# A minibinder against a peptidase M14 domain

The target is a peptidase M14 domain-containing protein from the FCB group.

Target sequence: MRDFSQLVDRYEALLRTVYTGAVVGNVEGYPFYHLSLSGDSAAPQRWLLSAGMHGDEPAGHLALLEFLETDAQSLQGRVDLNILPCINPWGYIHDRRENAQAIDINRAFEDKDLAEVRLCKTGLETQHFDLFLEFHEDWEFD

Starting binder sequence: MKEVEIKVEEVEDEDGKRVEVTIKVQIGSFVLVVNASKKRDVKSFSESDLEAALNRLLDETDDDDDDEEDFKLVVEAAKEVLAELFD

Predicted structure:
């Protein structure tokens, strides 16, 4: 469906600029990335941006990537920015809302047995975020 | 069809007060949803400034029936949300 190697190329290009980051594990054989920018102050605000939880609605994921490649680089030093750029790589590749196990990750986000959930939380589970932001493309009614 | 809706709710828990913001932008068949949660005292954006910026964006490019152009506008709306947060 979609070519994940193009995403990997873009993530690796970002890591050659102001961003730091790591592959924190794999989902269905695809690398799972964390990206970050560090704040300069003694106690910077800590922000978490996430996208790509639903693979069939890629606009938030693509917008986040474009933002990181352009305007966001001026944020270096201003906040501790933590980024989960694609929570559901398999869904992105296959144009599917759910993951490879047909699970809607959004509805199962407390399930630490899911690889996607575990990898989102890797290294972040003790941090408190002053701002958390998540992109979706679904219509939700209460 | 194009529509912007911003909902703001204050939530209290044992550890303090937070503000939860839901931003919905409908462009044709696409609905962008941005969920944000922040500590009450964190300055990040003005709801009214964001709503004005999104409405300005939607007024500039009113192309009906073209899913490709609508999707590009969804991406631009998501970038506008990000830009306003960091302005």
């Amino acid at each position: 469906m979609r070519d994940f190697s193009q995403l990997v190329d873009r993530y690796e290009a970002l890591l050659r600029t102001v961003y730091t980051g790591a592959v924190v594990g794999n989902v269905e054989g695809y690398p799972f990335y964390h990206l970050s920018l560090s704040g300069d102050s003694a106690a910077p605000q800590r922000w978490l941006l996430s996208a790509g939880m639903h693979g069939d609605e890629p606009a938030g994921h693509l917008a986040l990537l474009e933002f990181l490649e352009t305007d966001a680089q001026s944020l270096q030093g201003r906040v501790d920015l933590n980024i989960l750029p694609c929570i559901n790589p398999w869904g992105y590749i296959h144009d599917r809302r759910e993951n490879a196990q047909a699970i809607d990750i959004n509805r199962a986000f407390e399930d630490k047995d899911l690889a996607e959930v575990r990898l989102c939380k890797t290294g972040l589970e003790t941090q408190h975020f002053d701002l958390f932001l998540e992109f979706h493309e679904d219509w939700e009614f209460d | 069809m194009k529509e912007v809706e911003i909902k703001v709710e204050e939530v209290e828990d044992e550890d303090g007060k937070r503000v939860e913001v839901t931003i919905k932008v409908q462009i044709g068949s696409f609905v962008l949803v941005v969920n944000a949660s922040k500590k009450r005292d964190v300055k990040s954006f003005s709801e009214s400034d964001l709503e004005a910026a999104l409405n300005r964006l939607l007024d500039e490019t009113d192309d009906d029936d073209d899913d490709e152009e609508d999707f590009k506008l969804v991406v631009e709306a998501a970038k506008e949300v990000l830009a306003e947060l960091f302005d």

All structures here are predicted, and each effect comes from comparing computed interfaces rather than from measurement.

## The binder's second helix and outer strands

The first trial mutates binder leucine 32 to phenylalanine and leucine 82 to phenylalanine. Leu32, in the third strand, only grazes target residues 135 to 137, while Leu82, in the second helix, rests against the target's Leu64, Phe67 and Phe135. The pair is predicted to be severely damaging. No reliable complex emerges, so there are no new contacts to read, though a rigid ring may be too bulky at either site. The starting design remains the template, the best design so far, on which each trial builds.

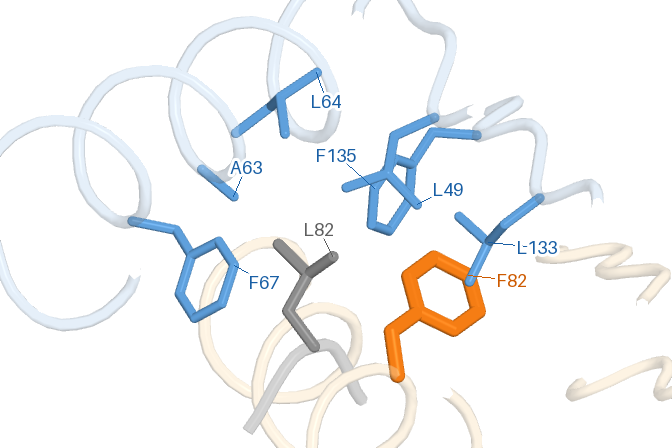
Leucine 82 to phenylalanine, laid onto the earlier pose, with the old side chain gray, the new one orange and target residues, including Leu64, Phe67 and Phe135, blue. Here and below, any dashes link polar atoms that lie close in one sampled model; only those that persist from model to model count as bonds in the text.

Next come glutamate 3 to lysine and alanine 83 to arginine. Binder Glu3, in the first strand, has no stable partner, and Ala83, in the helix, scarcely reaches target Phe67. This combination is predicted to be strongly advantageous and becomes the template. Lys3 now lies against target Phe141 and Arg83 against Phe67, while binder Val31 and Ala36 gain contacts with target Glu140 and Leu133. Long, positive side chains probably suit these sites because they can cover aromatic rings on an acidic surface, but the two contributions cannot be separated.

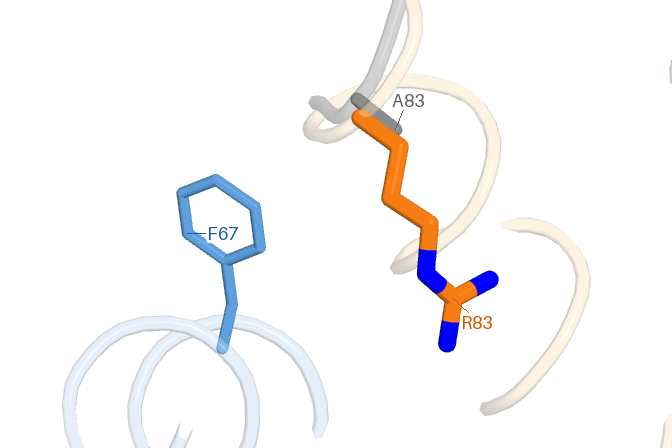
Alanine 83 to arginine, shown with target Phe67.

The third trial changes glutamate 5 to arginine and glutamine 26 to asparagine, on the binder's first and second strands. Both original residues lean on target Phe141. The result is predicted to be damaging, and the template stays. Both replacements still meet Phe141, and Arg5 adds a salt bridge to target Asp142, so the contacts do not explain the decline.

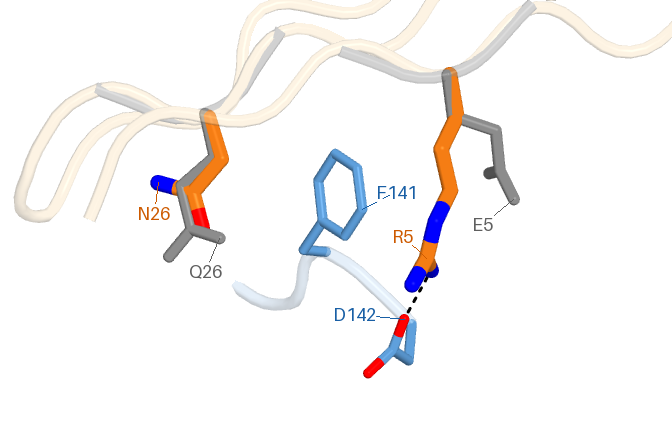
Glutamate 5 to arginine and glutamine 26 to asparagine, with target Phe141 and Asp142.

Back in the helix, the mutations are leucine 82 to glycine and arginine 83 to leucine. Both old residues contact target Phe67, with Leu82 also reaching Leu64 and Phe135. Together the changes are predicted to be highly damaging. The binder shifts, leaving both new residues only brushing a different area around target Trp47. Glycine removes a hydrophobic side chain and tends to weaken helices, which could account for the movement, although losing the arginine may matter too.

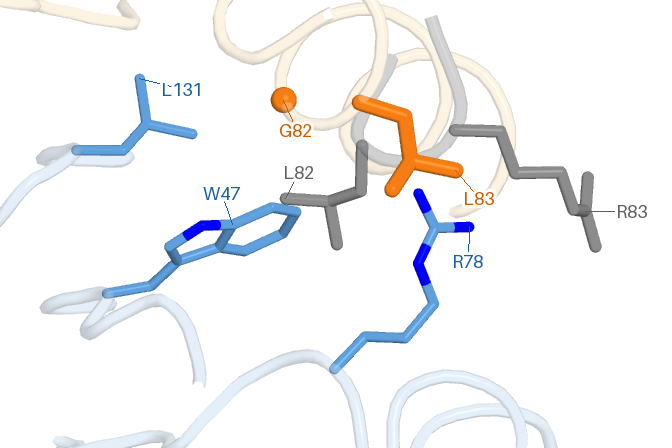
Leucine 82 to glycine and arginine 83 to leucine, with the old binder laid onto the new pose beside target Trp47, Arg78 and Leu131.

## Along the paired strands

The binder's third strand pairs with a target strand through backbone hydrogen bonds, and here a trial changes phenylalanine 30 to valine and lysine 39 to methionine. Phe30 lightly touches target Glu137, while Lys39 holds target Asp130 by both a backbone hydrogen bond and a salt bridge. The prediction is that this pair is very damaging. Val30 settles against Glu137, but Met39 trades Asp130 for Leu131, and binder Val34, Ala36 and Lys38 lose contacts with target Leu133 or Leu131. The likely cause is disturbed pairing at this end of the strand, though either mutation could be responsible.

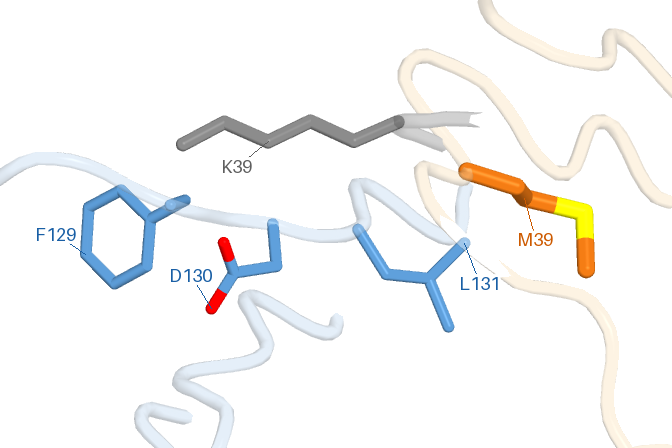
Lysine 39 to methionine, with target Phe129, Asp130 and Leu131.

Arginine 18 to lysine and valine 31 to isoleucine follow. Binder Arg18, in the second strand, skims target residues 129 to 132. Val31 bonds to the backbone of target Asp138, and also nestles against that residue, Glu140 and Phe141. These mutations are predicted to be tolerated, with no gain to carry forward. Lys18 has no lasting contact, and Ile31 keeps all of valine's, presumably because it has a similar branched, strand-friendly shape.

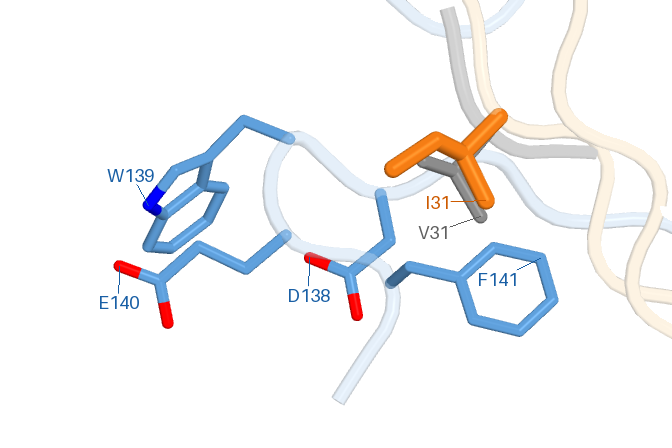
Valine 31 to isoleucine, with target Asp138, Trp139, Glu140 and Phe141.

Another trial combines valine 31 to tyrosine with phenylalanine 71 to asparagine. Binder Val31 sits by target Asp138, Glu140 and Phe141, and Phe71, in the second helix, covers target Pro58, Ala59 and Leu62. The variant is predicted to be severely damaging. Tyr31 keeps the backbone bond but loses Phe141, as do binder Lys3 and Glu5, and Asn71 hardly reaches Ala59. The large tyrosine may displace the target's tail while the small, polar asparagine uncovers a hydrophobic patch.

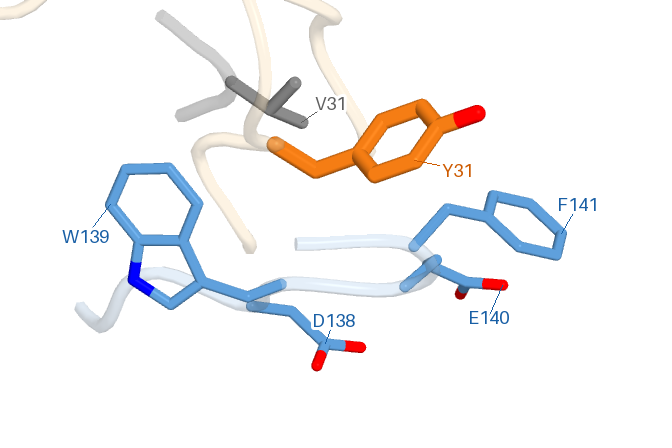
Valine 31 to tyrosine, with target Asp138, Trp139, Glu140 and Phe141.

The next mutations are asparagine 35 to aspartate and lysine 79 to asparagine. Binder Asn35 pairs with the backbone of target Glu134, and Lys79, in the helix, lies over target Ala63 and forms a salt bridge with Glu66. This pair is predicted to be damaging. Asp35 keeps its backbone bond and adds a hydrogen bond to target His136, but Asn79 loses the salt bridge, and binder Arg83 leaves target Phe67. Both mutations make the binder more negative, which probably suits this acidic target poorly.

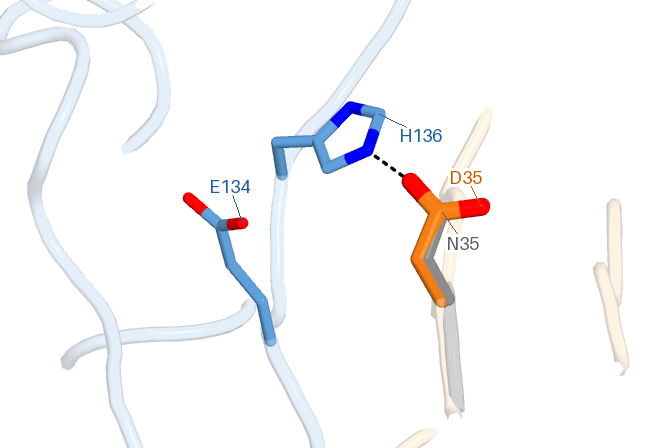
Asparagine 35 to aspartate, with target Glu134 and His136.

Glutamate 5 to arginine is then tried with alanine 36 to isoleucine. Binder Glu5 rests on target Phe141, and Ala36, in the paired strand, on target Leu133. The combination is predicted to be advantageous and becomes the template, retaining Lys3 and Arg83. Arg5 again bridges to target Asp142, Ile36 spans both Leu131 and Leu133, and binder Lys24 gains a salt bridge with target Asp138. Isoleucine plausibly fills space that alanine leaves empty. Since Arg5 also appears in the damaging third trial, its partner mutation seems to matter, but neither is tested alone.

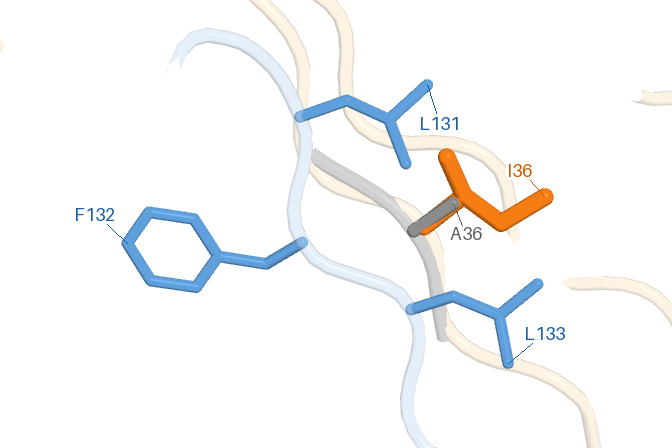
Alanine 36 to isoleucine, with target Leu131, Phe132 and Leu133.

## The face of the helix

Within the binder's helix, a trial changes valine 75 to isoleucine and alanine 78 to glycine. Val75 contacts target Ala59, Leu62 and Ala63, and Ala78 meets target Phe135. The mutations are predicted to be tolerated, leaving the template unchanged. Ile75 keeps Leu62 and Ala63, while Gly78 has only faint contact with the target. Small gains elsewhere, such as binder Leu82 reaching target Leu133, may offset the lost methyl group.

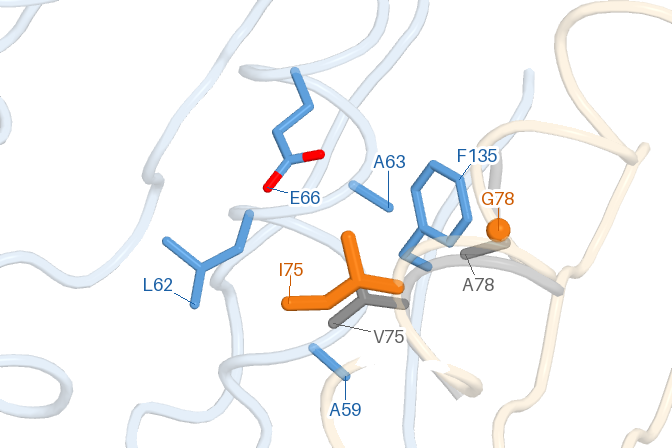
Valine 75 to isoleucine and alanine 78 to glycine, with target Ala59, Leu62, Ala63, Glu66 and Phe135.

Arginine 5 to lysine is next paired with phenylalanine 86 to lysine. Binder Arg5 engages target Phe141 and Asp142. Phe86, at the end of the helix, sits among the target's Trp47, Leu49, Phe67, Leu75 and Leu81, and its backbone bonds to Arg78. The outcome is predicted to be heavily damaging, and the complex cannot be modelled with confidence. Placing a charge in that hydrophobic pocket is the likelier cause, since position 5 stays positive, but this is an inference.

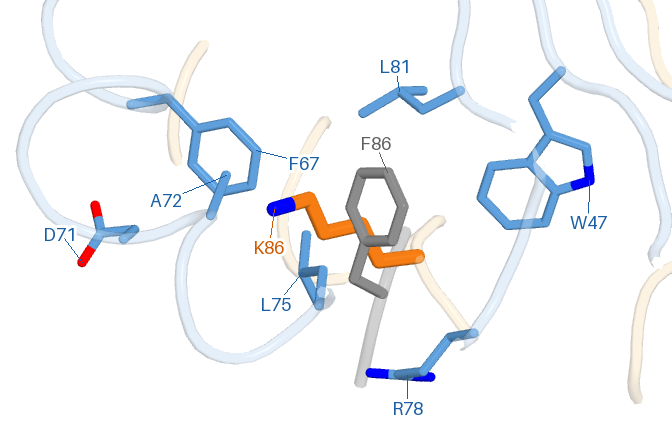
Phenylalanine 86 to lysine, laid onto the earlier pose, with target residues including Trp47, Phe67, Leu75 and Leu81.

## The borders of strand and helix

The following trial takes phenylalanine 30 to glutamine and valine 75 to isoleucine. Binder Phe30 just brushes target Glu137, and Val75 covers target Ala59, Leu62 and Ala63. The pair is predicted to be tolerated, and the template stands. Gln30 grazes target Asp138 and Ile75 keeps valine's partners, although binder Lys24 loses its salt bridge. Position 30 apparently has little need of an aromatic ring.

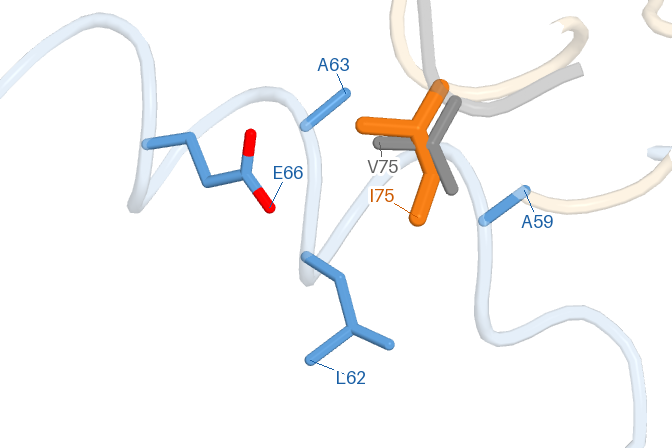
Valine 75 to isoleucine, with target Ala59, Leu62, Ala63 and Glu66.

Lysine 39 to tyrosine is also combined with valine 75 to isoleucine. Binder Lys39 makes its backbone bond and salt bridge with target Asp130, while Val75 faces the patch around target Leu62. These changes are predicted to be neutral and are not kept. Ile75 preserves its contacts, and Tyr39 loses the salt bridge but keeps the backbone bond and reaches target His128. Set beside the methionine variant, this suggests that intact strand pairing matters more here than charge.

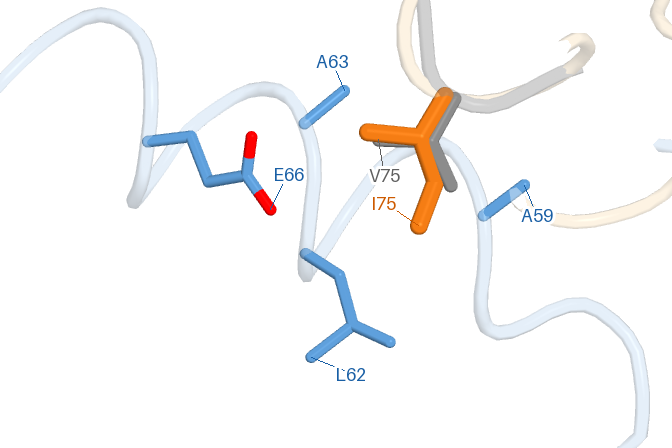
Valine 75 to isoleucine beside target Ala59, Leu62, Ala63 and Glu66.

Valine 33 to isoleucine accompanies valine 75 to isoleucine in another trial. Binder Val33 pairs with the backbone of target His136 and leans on that residue, and Val75 meets target Ala59, Leu62 and Ala63. Again the mutations are predicted to be tolerated, without improving on the template. Both isoleucines retain the old contacts, and Ile33 extends to target Asp138, but binder Lys24 loses its salt bridge there. The gain and loss may cancel.

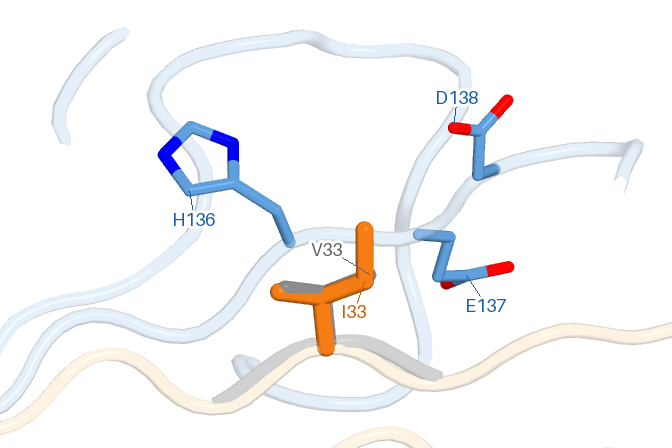
Valine 33 to isoleucine, with target His136, Glu137 and Asp138.

Then lysine 43 to leucine joins valine 75 to isoleucine. Binder Lys43, in a loop, is in slight contact with target Gln45 and Trp47, and Val75 occupies its usual site by target Leu62. The variant is predicted to be neutral, so the template holds. Leu43 only skims Gln45 and Ile75 finds no new partner, so the loop position is probably too peripheral to matter much.

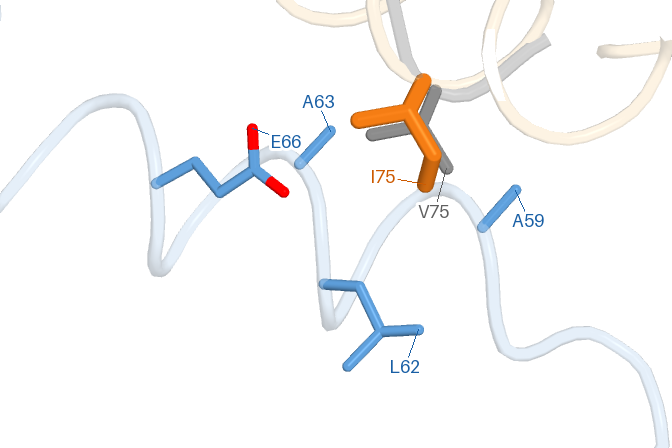
Valine 75 to isoleucine, facing target Ala59, Leu62, Ala63 and Glu66.

A further trial changes valine 33 to isoleucine and aspartate 87 to glutamine. Binder Val33 lies along target His136, and the terminal Asp87 hardly contacts target Arg78. This pair is predicted to be tolerated and is not carried forward. Ile33 again reaches target Asp138 as binder Lys24 loses its salt bridge. Gln87 stays at the margin, where its charge seems to count for little.

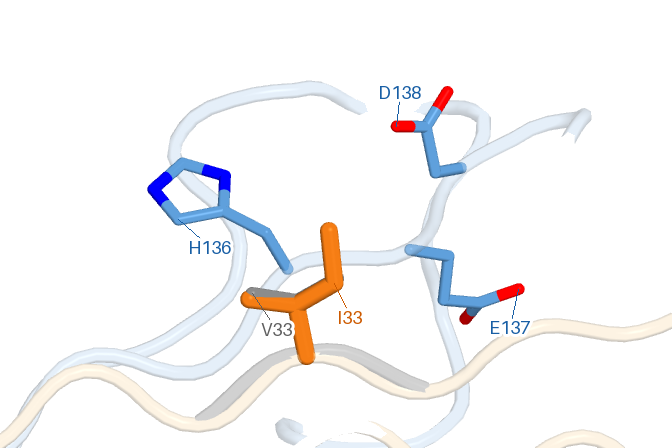
Valine 33 to isoleucine beside target His136, Glu137 and Asp138.

## The target's acidic tail

In the binder's second strand, the mutations are lysine 24 to isoleucine and glutamine 26 to leucine. Both old residues touch target Phe141, and Lys24 also bonds to its backbone and forms the salt bridge with Asp138. The change is predicted to be damaging, and the template is kept. Ile24 contacts target Trp139 instead, Leu26 has no stable partner, and binder Val31 loses its backbone bond to Asp138. Variants lacking that salt bridge are tolerated in other trials, so the likelier cause is the wider rearrangement of the tail once these polar side chains are gone.

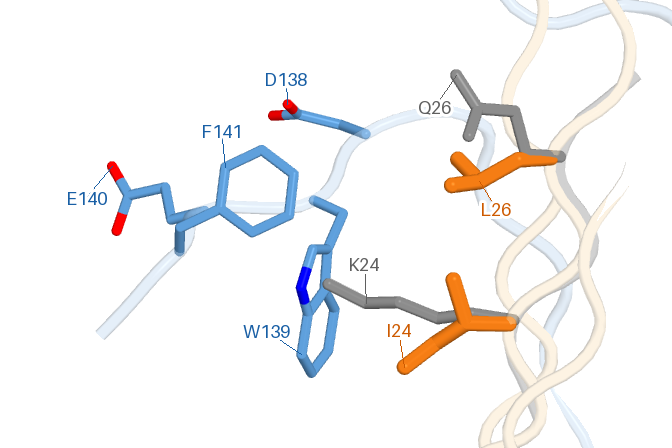
Lysine 24 to isoleucine and glutamine 26 to leucine, with target Asp138, Trp139, Glu140 and Phe141.

## What this target wants

The best design carries glutamate 3 to lysine, glutamate 5 to arginine, alanine 36 to isoleucine and alanine 83 to arginine. Its predicted interface is confident and far better than the starting one.

Final binder sequence: MKKVRIKVEEVEDEDGKRVEVTIKVQIGSFVLVVNISKKRDVKSFSESDLEAALNRLLDETDDDDDDEEDFKLVVEAAKEVLRELFD

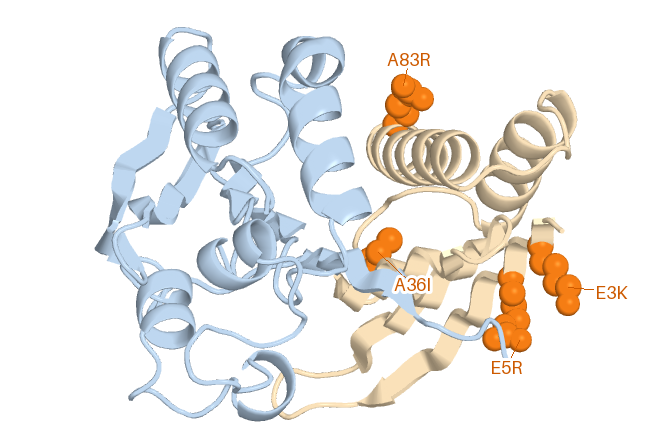
The final complex, with the target pale blue, the binder pale orange and side chains that differ from the start as orange spheres.

The predictions favor a binder whose residues 31 to 39 pair with the target's backbone from Asp138 back to Asp130. Branched hydrophobic side chains suit this strand, with valine or isoleucine at binder positions 31 and 33 and isoleucine at 36, over target Leu131 and Leu133. Alongside it, the binder's helix should present Phe71, valine or isoleucine at 75, Leu82 and Phe86 to the target's hydrophobic surface.

Around that core, the models favor long, positive side chains. Binder Lys3, Arg5 and Lys24, together with the polar Gln26, gather around target Phe141 and its acidic neighbours. Binder Lys79 and Arg83 form salt bridges with target Glu66 and Asp71 in the final model, while binder positions 18, 43 and 87 appear to contribute little.

Because the mutations come in pairs, the cautions are inferences. The predictions argue against a bulky ring at binder position 31, a much larger or smaller residue at 82, and polar or charged residues at 71 and 86. They also disfavor making the binder more negative at 35 and 79, placing hydrophobic residues at 24 and 26, or loosening either end of the strand pairing.